# Reviewing a minibinder for succinate dehydrogenase assembly factor 2

Target, succinate dehydrogenase assembly factor 2 from Rhodospirillales: MTGDQISADEAGLRRRLLFQSKHRGVKELDLILGRFAEAHLSQFHMAALQQFAVLLGEPDPDIYDWLVGRVPLPARLQNPVTGLLLDFTNREKTAL

Starting binder, 81 residues: SEEELERSTRITLRTSQRLLARFKKEPPEQRRQALAAFKEVFEGIESNARKLIASLKDPEKRREFRRLLREMEAAYREASQ

This is the structural model for those sequences.
Amino acid sequence: MTGDQISADEAGLRRRLLFQSKHRGVKELDLILGRFAEAHLSQFHMAALQQFAVLLGEPDPDIYDWLVGRVPLPARLQNPVTGLLLDFTNREKTAL
Amino acid sequence: SEEELERSTRITLRTSQRLLARFKKEPPEQRRQALAAFKEVFEGIESNARKLIASLKDPEKRREFRRLLREMEAAYREASQ
Repeated sequence: MTGDQISADEAGLRRRLLFQSKHRGVKELDLILGRFAEAHLSQFHMAALQQFAVLLGEPDPDIYDWLVGRVPLPARLQNPVTGLLLDFTNREKTAL
Repeated sequence: SEEELERSTRITLRTSQRLLARFKKEPPEQRRQALAAFKEVFEGIESNARKLIASLKDPEKRREFRRLLREMEAAYREASQ
């Protein structure tokens, strides 16, 4: 895969993930994930985009429980992107 | 847009710095594992910030982003100790 194709794939994946983050259909998730994606997704290259995609593939009730801290994040999802997301979620609550 | 890129970069640098600073509270083995996992993402964030700094025409903004980048890099070095 060439450098131009990788950049095009990143842009497409970034657009898809931004859309998915804002359109979960659950009010709190749309706000939290949408704001996170708007703040960070332009900074992510393929590895980080793929890490975020894995998280967004999880069931919404599980994602919610992890973000509010009701259930610990499983080890398989502990990565730099979910670390940024959990810190972002905590900071957003405080900064309101 | 250019303003959106600046805002995103500022937020990402500050959030990364906070996350890196929290690694110091972890036991050494967990800290090493977290830093290894963060390395590739950290390098991408550094690269993006350097590109932005090189493109900024306003000297005050260049100075701001250089400071934010240096603070994040310092947090990474400190967590590596």

The site is largely helical. The binder's first helix runs from the target's Ala39, His40, Ser42 and Gln43 across to Gly83, Leu84, Asp87 and Arg91. Its third helix meets target Ala48 and Pro80 and hydrogen-bonds to Gln43 and His45.

All structures and outcomes here are computed, not measured. Each candidate is compared with the parent sequence, meaning the best design up to that point.

## 1. I11V

Binder Ile11, in helix 1, rests against target Ala39. With valine, the modelled interface deteriorates, and the parent sequence stays. No reliable pose emerges, so any role for the missing methyl group is uncertain.

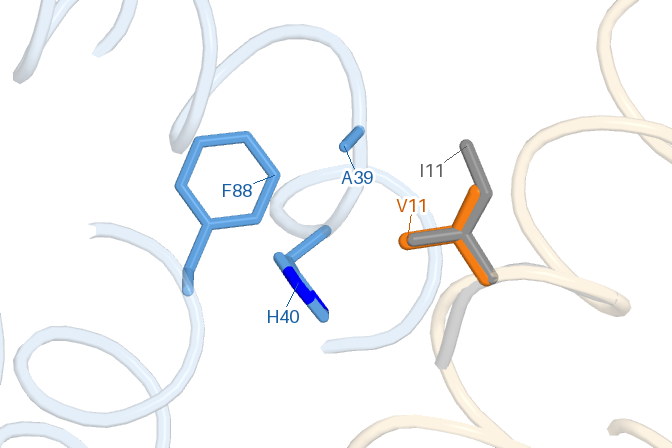
I11V overlaid on the parent pose near target Ala39, His40 and Phe88, with the old side chain gray, the new orange and target residues blue. The close-ups each come from a single predicted structure, whose polar contacts are dashed; some don't hold up in repeat predictions, and the text doesn't count them.

## 2. T9S

Thr9, in the binder's first helix, hydrogen-bonds to target Gln43. The modelled interface improves greatly, and T9S is carried forward. Serine only grazes Gln43, and binder Ser8 loses its bond to that residue, while binder Asn48 gains packing against target His45. Removing threonine's branch may let the helices settle more comfortably, outweighing the lost bonds.

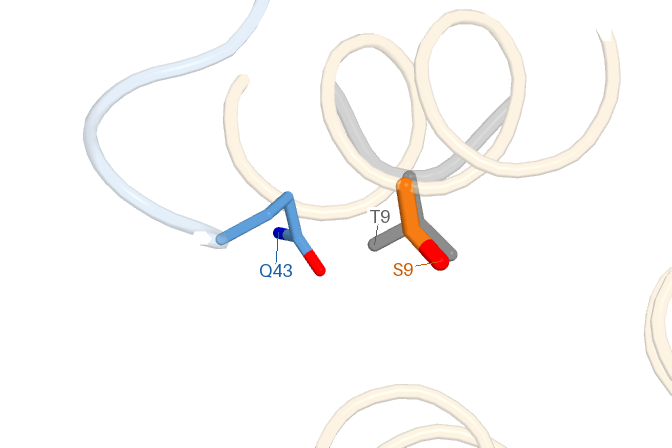
T9S beside target Gln43.

## 3. F38Q

Binder Phe38, in helix 3, lies against the target's Asn79 and Pro80. Glutamine makes the modelled interface deteriorate sharply, leaving no dependable pose. Aromatic rings stack well on proline, and a flexible polar amide is probably a poor replacement.

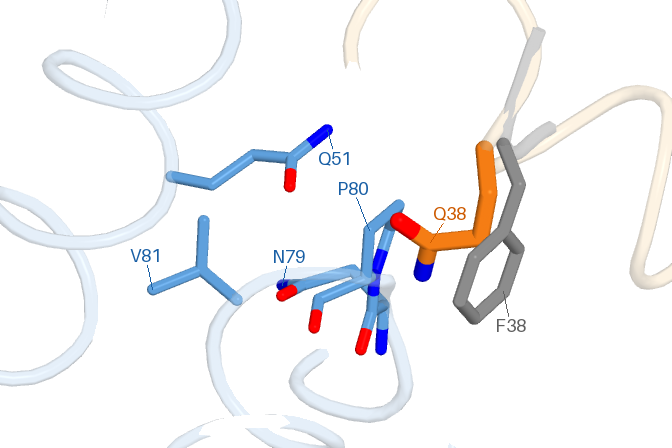
F38Q overlaid on the parent pose near target Asn79 and Pro80.

## 4. R18G + A37K

In binder helix 1, Arg18 forms a salt bridge with target Asp87 and packs against Arg91 despite their like charges. Ala37, in a binder loop, brushes target Pro80. Together the substitutions cause the modelled interface to deteriorate severely.

Gly18 makes no lasting contact, and binder Phe38 loses target Asn79, although Lys37 bonds to the target's Gln78 backbone and packs against Pro80. Losing the salt bridge and placing glycine in a helix are plausible costs, but neither substitution is tested alone.

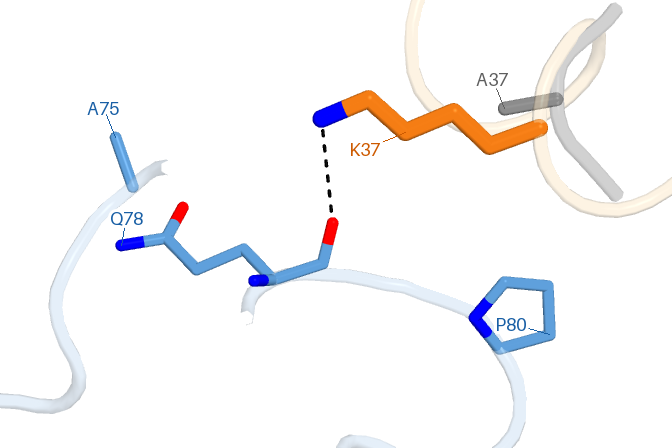
A37K near target Ala75, Gln78 and Pro80.

## 5. T15K

Binder Thr15, midway along helix 1, nestles among target His40, Leu84 and Asp87. Here the modelled interface deteriorates heavily. The binder adopts a different pose, with Lys15 against target Gln78, suggesting that the original position accommodates this long, charged chain poorly.

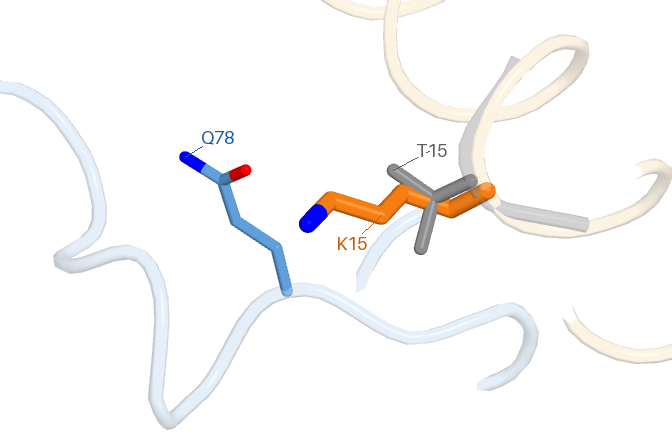
T15K near target Gln78, with the old binder overlaid on the new pose.

## 6. A37N

The binder's loop residue Ala37 has only a glancing contact with target Pro80. Asparagine improves the modelled interface and joins Ser9 in the parent sequence. It lightly touches target Gln51 and Pro80. A small amide may suit this edge of the site, though such faint contacts hardly explain the gain.

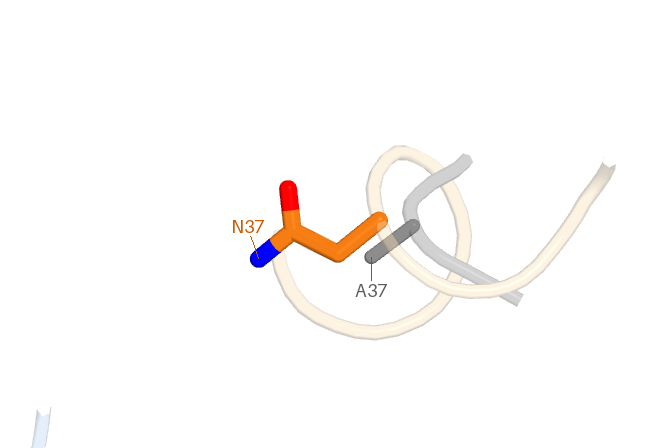
A37N, with no target residue close enough to be drawn.

## 7. L5N + T12Y

Both positions lie in binder helix 1: Leu5 skims target Ser42 and Gln43, while Thr12 hydrogen-bonds to His40 and packs against Gln43. The modelled interface deteriorates drastically, with no trustworthy pose. Tyrosine may be too large for threonine's place, and asparagine favors helices less than leucine, but their effects cannot be separated.

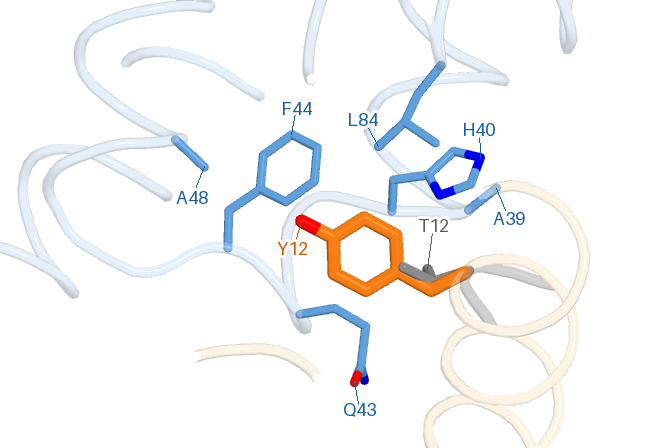
T12Y overlaid on the parent pose near target His40, Gln43 and Leu84.

## 8. F42Y

Phe42, in the binder's third helix, makes no sustained contact with the target. Adding a hydroxyl makes the modelled interface deteriorate substantially. Tyr42 makes none either, so contacts give no explanation; the polar group might disturb the binder's own packing.

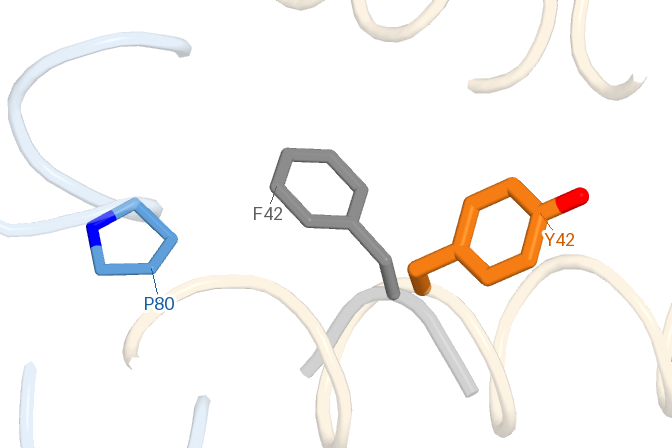
F42Y near target Pro80.

## 9. T15R

Arginine replaces binder Thr15, which packs against target His40, Leu84 and Asp87. The modelled interface deteriorates. Arg15 does hydrogen-bond to His40, form a salt bridge with Asp87 and reach target Phe88, and binder Val41 gains target Ala47. However, binder Ile11 loses target Ala39, hinting that the extra bulk displaces the helix.

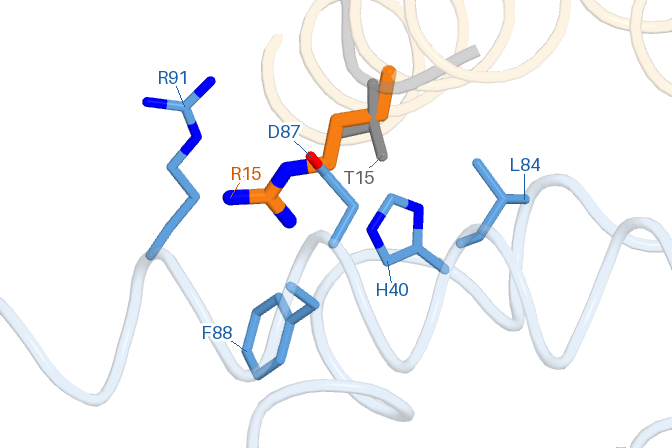
T15R among target His40, Leu84, Asp87 and Phe88.

## 10. I11A

This candidate cuts binder Ile11, the partner of target Ala39, back to a methyl side chain. The result is a modelled interface that deteriorates. Ala11 just skirts target Ala39 and His40, and probably offers too little nonpolar surface.

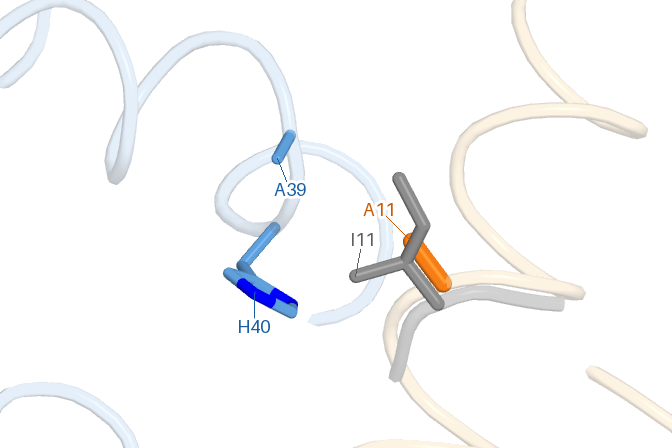
I11A beside target Ala39 and His40.

## 11. R22M

Binder Arg22, in helix 1, has a salt bridge to target Asp87 in the starting design but only marginal contact in the parent sequence. With methionine the modelled interface deteriorates. Met22 has no stable target contact, and even a loosely placed positive charge may be useful near the aspartate.

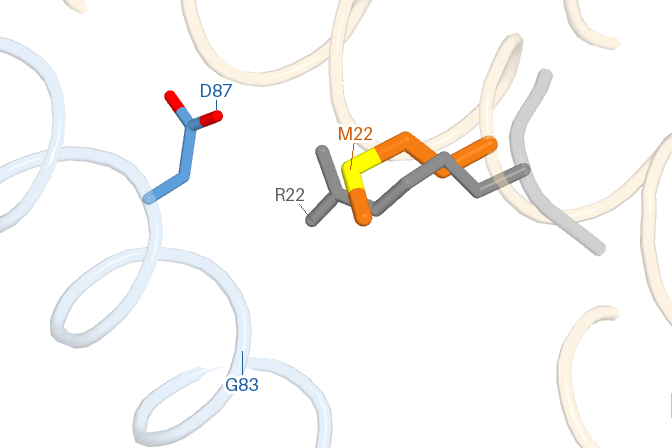
R22M near target Gly83 and Asp87.

## 12. S9T

Binder Ser9, which grazes target Gln43, reverts to threonine. The modelled interface deteriorates markedly, even though the hydrogen bond to Gln43 returns. This agrees with candidate 2: the bond apparently cannot offset the cost of the branched side chain.

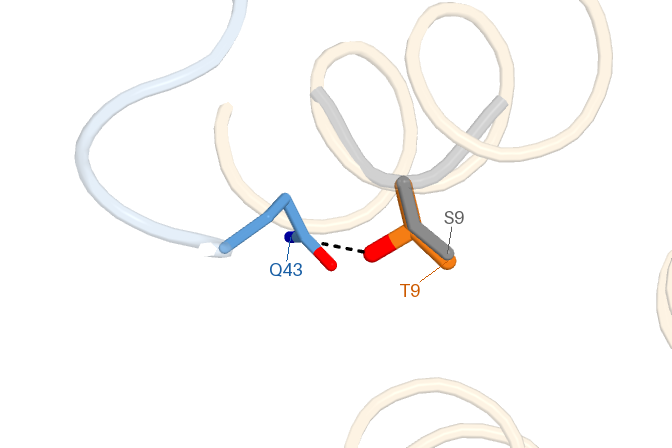
S9T beside target Gln43.

## 13. T15Q

Glutamine takes the place of binder Thr15 between target His40, Leu84 and Asp87. Relative to the parent sequence, the modelled interface deteriorates. Gln15 bonds to and packs against His40, and binder Val41 gains target Ala47, but the packing on Leu84 and Asp87 disappears. Because glutamine is neutral, length seems a likelier problem here than charge alone.

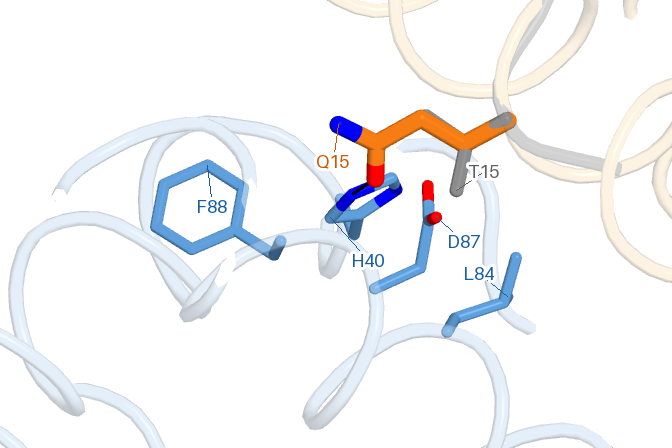
T15Q among target His40, Leu84, Asp87 and Phe88.

## 14. S8Y

Ser8, in binder helix 1, hydrogen-bonds to target Ser42 and the backbone of Ala39. Tyrosine causes the modelled interface to deteriorate steeply, and no convincing pose is found. It still carries a hydroxyl, but the ring presumably holds that group too far out and crowds this close approach.

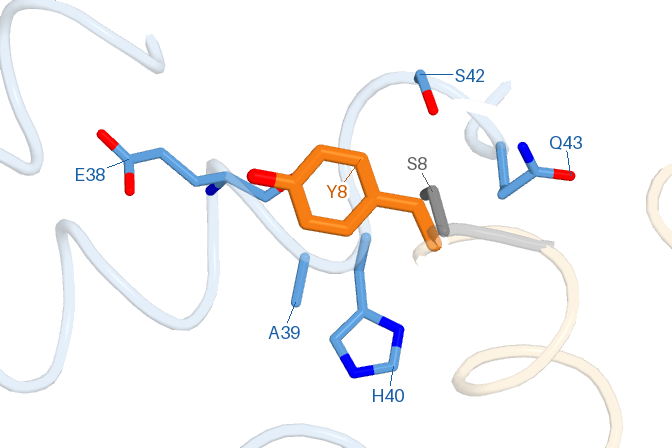
S8Y overlaid on the parent pose near target Ala39, Ser42 and Gln43.

## 15. T15A

Alanine replaces binder Thr15 against target His40, Leu84 and Asp87. The modelled interface improves by a large margin, and T15A enters the parent sequence. Ala15 touches all three only lightly. Given the results with lysine, arginine and glutamine, the likely reading is that space is tight and a small, helix-favoring residue lets the surrounding contacts fit better.

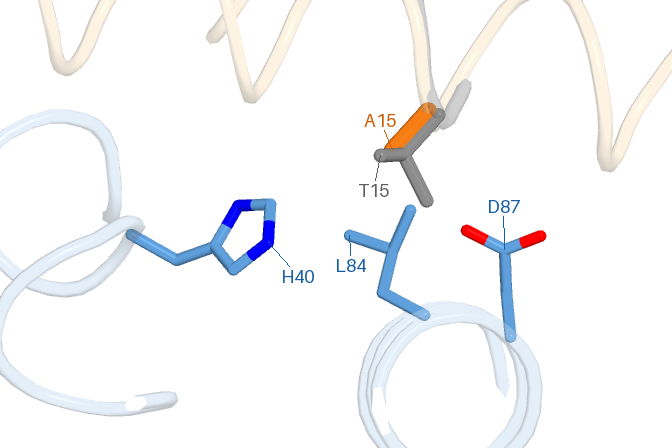
T15A facing target His40, Leu84 and Asp87.

## 16. M72L

Binder Met72, in helix 4, has no regular contact with the target. The modelled interface is essentially unchanged, so methionine stays. Leucine also makes no contact, consistent with a conservative hydrophobic exchange outside the interface.

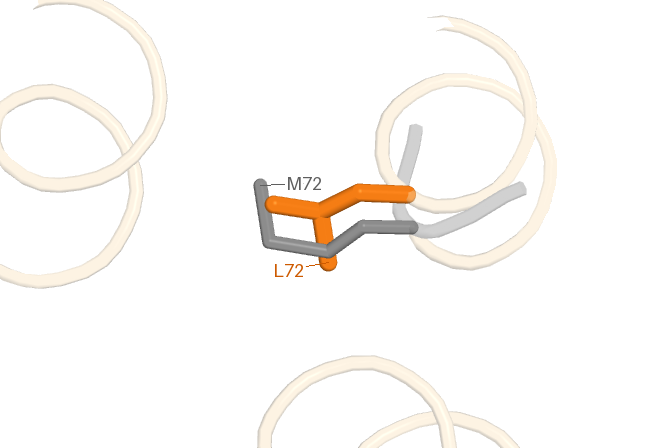
M72L, with no target residue near enough to be shown.

## 17. I45V

Binder Ile45, in helix 3, just reaches target Gln43. Shortening it makes the modelled interface deteriorate. Val45 loses that contact and the pose shifts, so isoleucine may help position the helices more than its faint contact suggests.

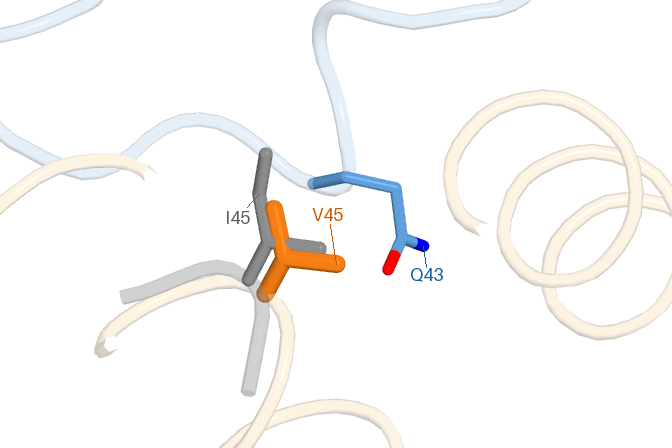
I45V near target Gln43.

## 18. I11V

Binder Ile11 still packs against target Ala39, but the parent sequence now carries Ser9, Ala15 and Asn37. This time the modelled interface holds about level, and isoleucine is kept. Val11 brushes target Ala39 and His40. The contrast with candidate 1 suggests that a better-seated binder can tolerate a small loss of packing.

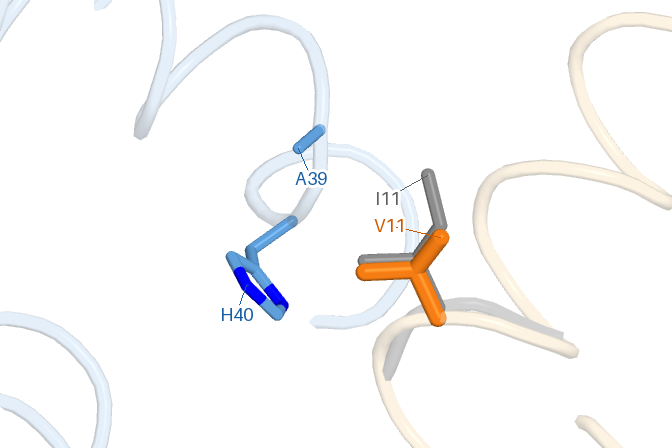
I11V beside target Ala39 and His40.

## 19. S16M + K24A

In binder helix 1, Ser16 lightly touches target Leu84, while Lys24 has no persistent target contact. The modelled interface improves, and both substitutions are kept. Met16 packs against Leu84, Ala24 stays clear of the target, and binder Asn37 gains packing against target Asn79. Methionine against leucine is an attractive hydrophobic explanation, but the gain can only be assigned to the pair.

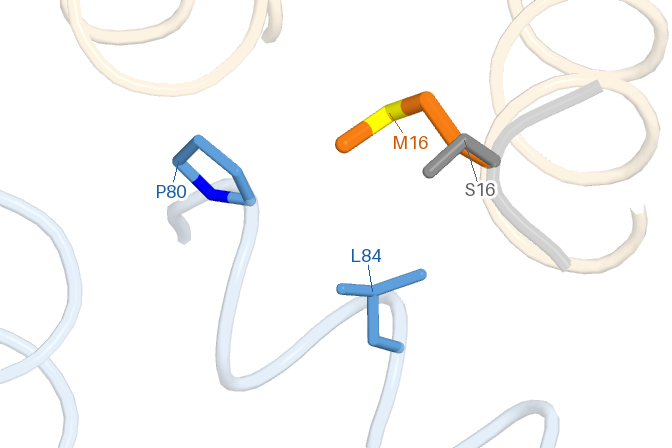
S16M near target Pro80 and Leu84.

## The resulting design

The best design carries T9S + T15A + S16M + K24A + A37N. Its modelled interface is greatly improved over the start and is confidently predicted.

Final binder: SEEELERSSRITLRAMQRLLARFAKEPPEQRRQALANFKEVFEGIESNARKLIASLKDPEKRREFRRLLREMEAAYREASQ

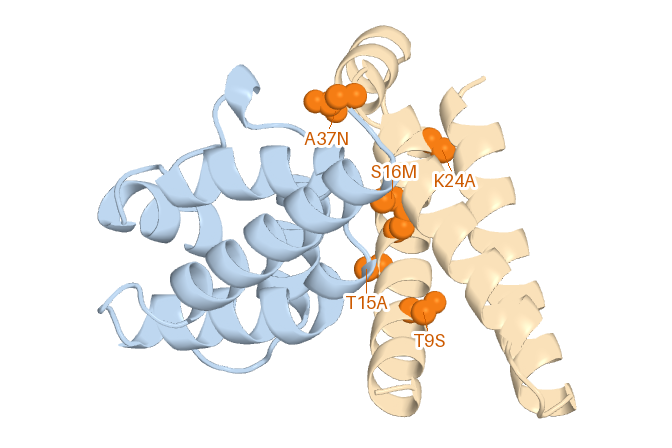
The final complex, with the target pale blue, the binder pale orange and side chains that differ from the start as orange spheres.

## What this target wants

Along the binder's first helix, the predictions favor small side chains where it approaches the target closely. Ser8 bonds to target Ala39 and Ser42, and Thr12 to His40. Serine at position 9 and alanine at 15 give the largest gains while making little contact themselves.

Hydrophobic residues supply the packing in the favored model: binder Ile11 on target Ala39, Met16 on Leu84, Leu19 on Gly83 and Leu84, Phe38 on Pro80, and Val41 on Ala47, Ala48 and Pro80. Polar contacts complete it. Binder Arg18 pairs with target Asp87, Asn48 bonds to Gln43 and His45, Glu40 rests against Ala47, and Asn37 packs on Asn79 while its backbone bonds to Gln51. Several of these residues are never varied alone, so their individual importance is inferred.

The predictions argue against tyrosine at binder position 8, threonine at 9, alanine at 11, long side chains at 15 and glutamine at 38. They also favor keeping Arg22, Phe42 and Ile45 despite their scant target contact. At positions 9 and 15, a compact fit appears to matter more than an added hydrogen bond or salt bridge.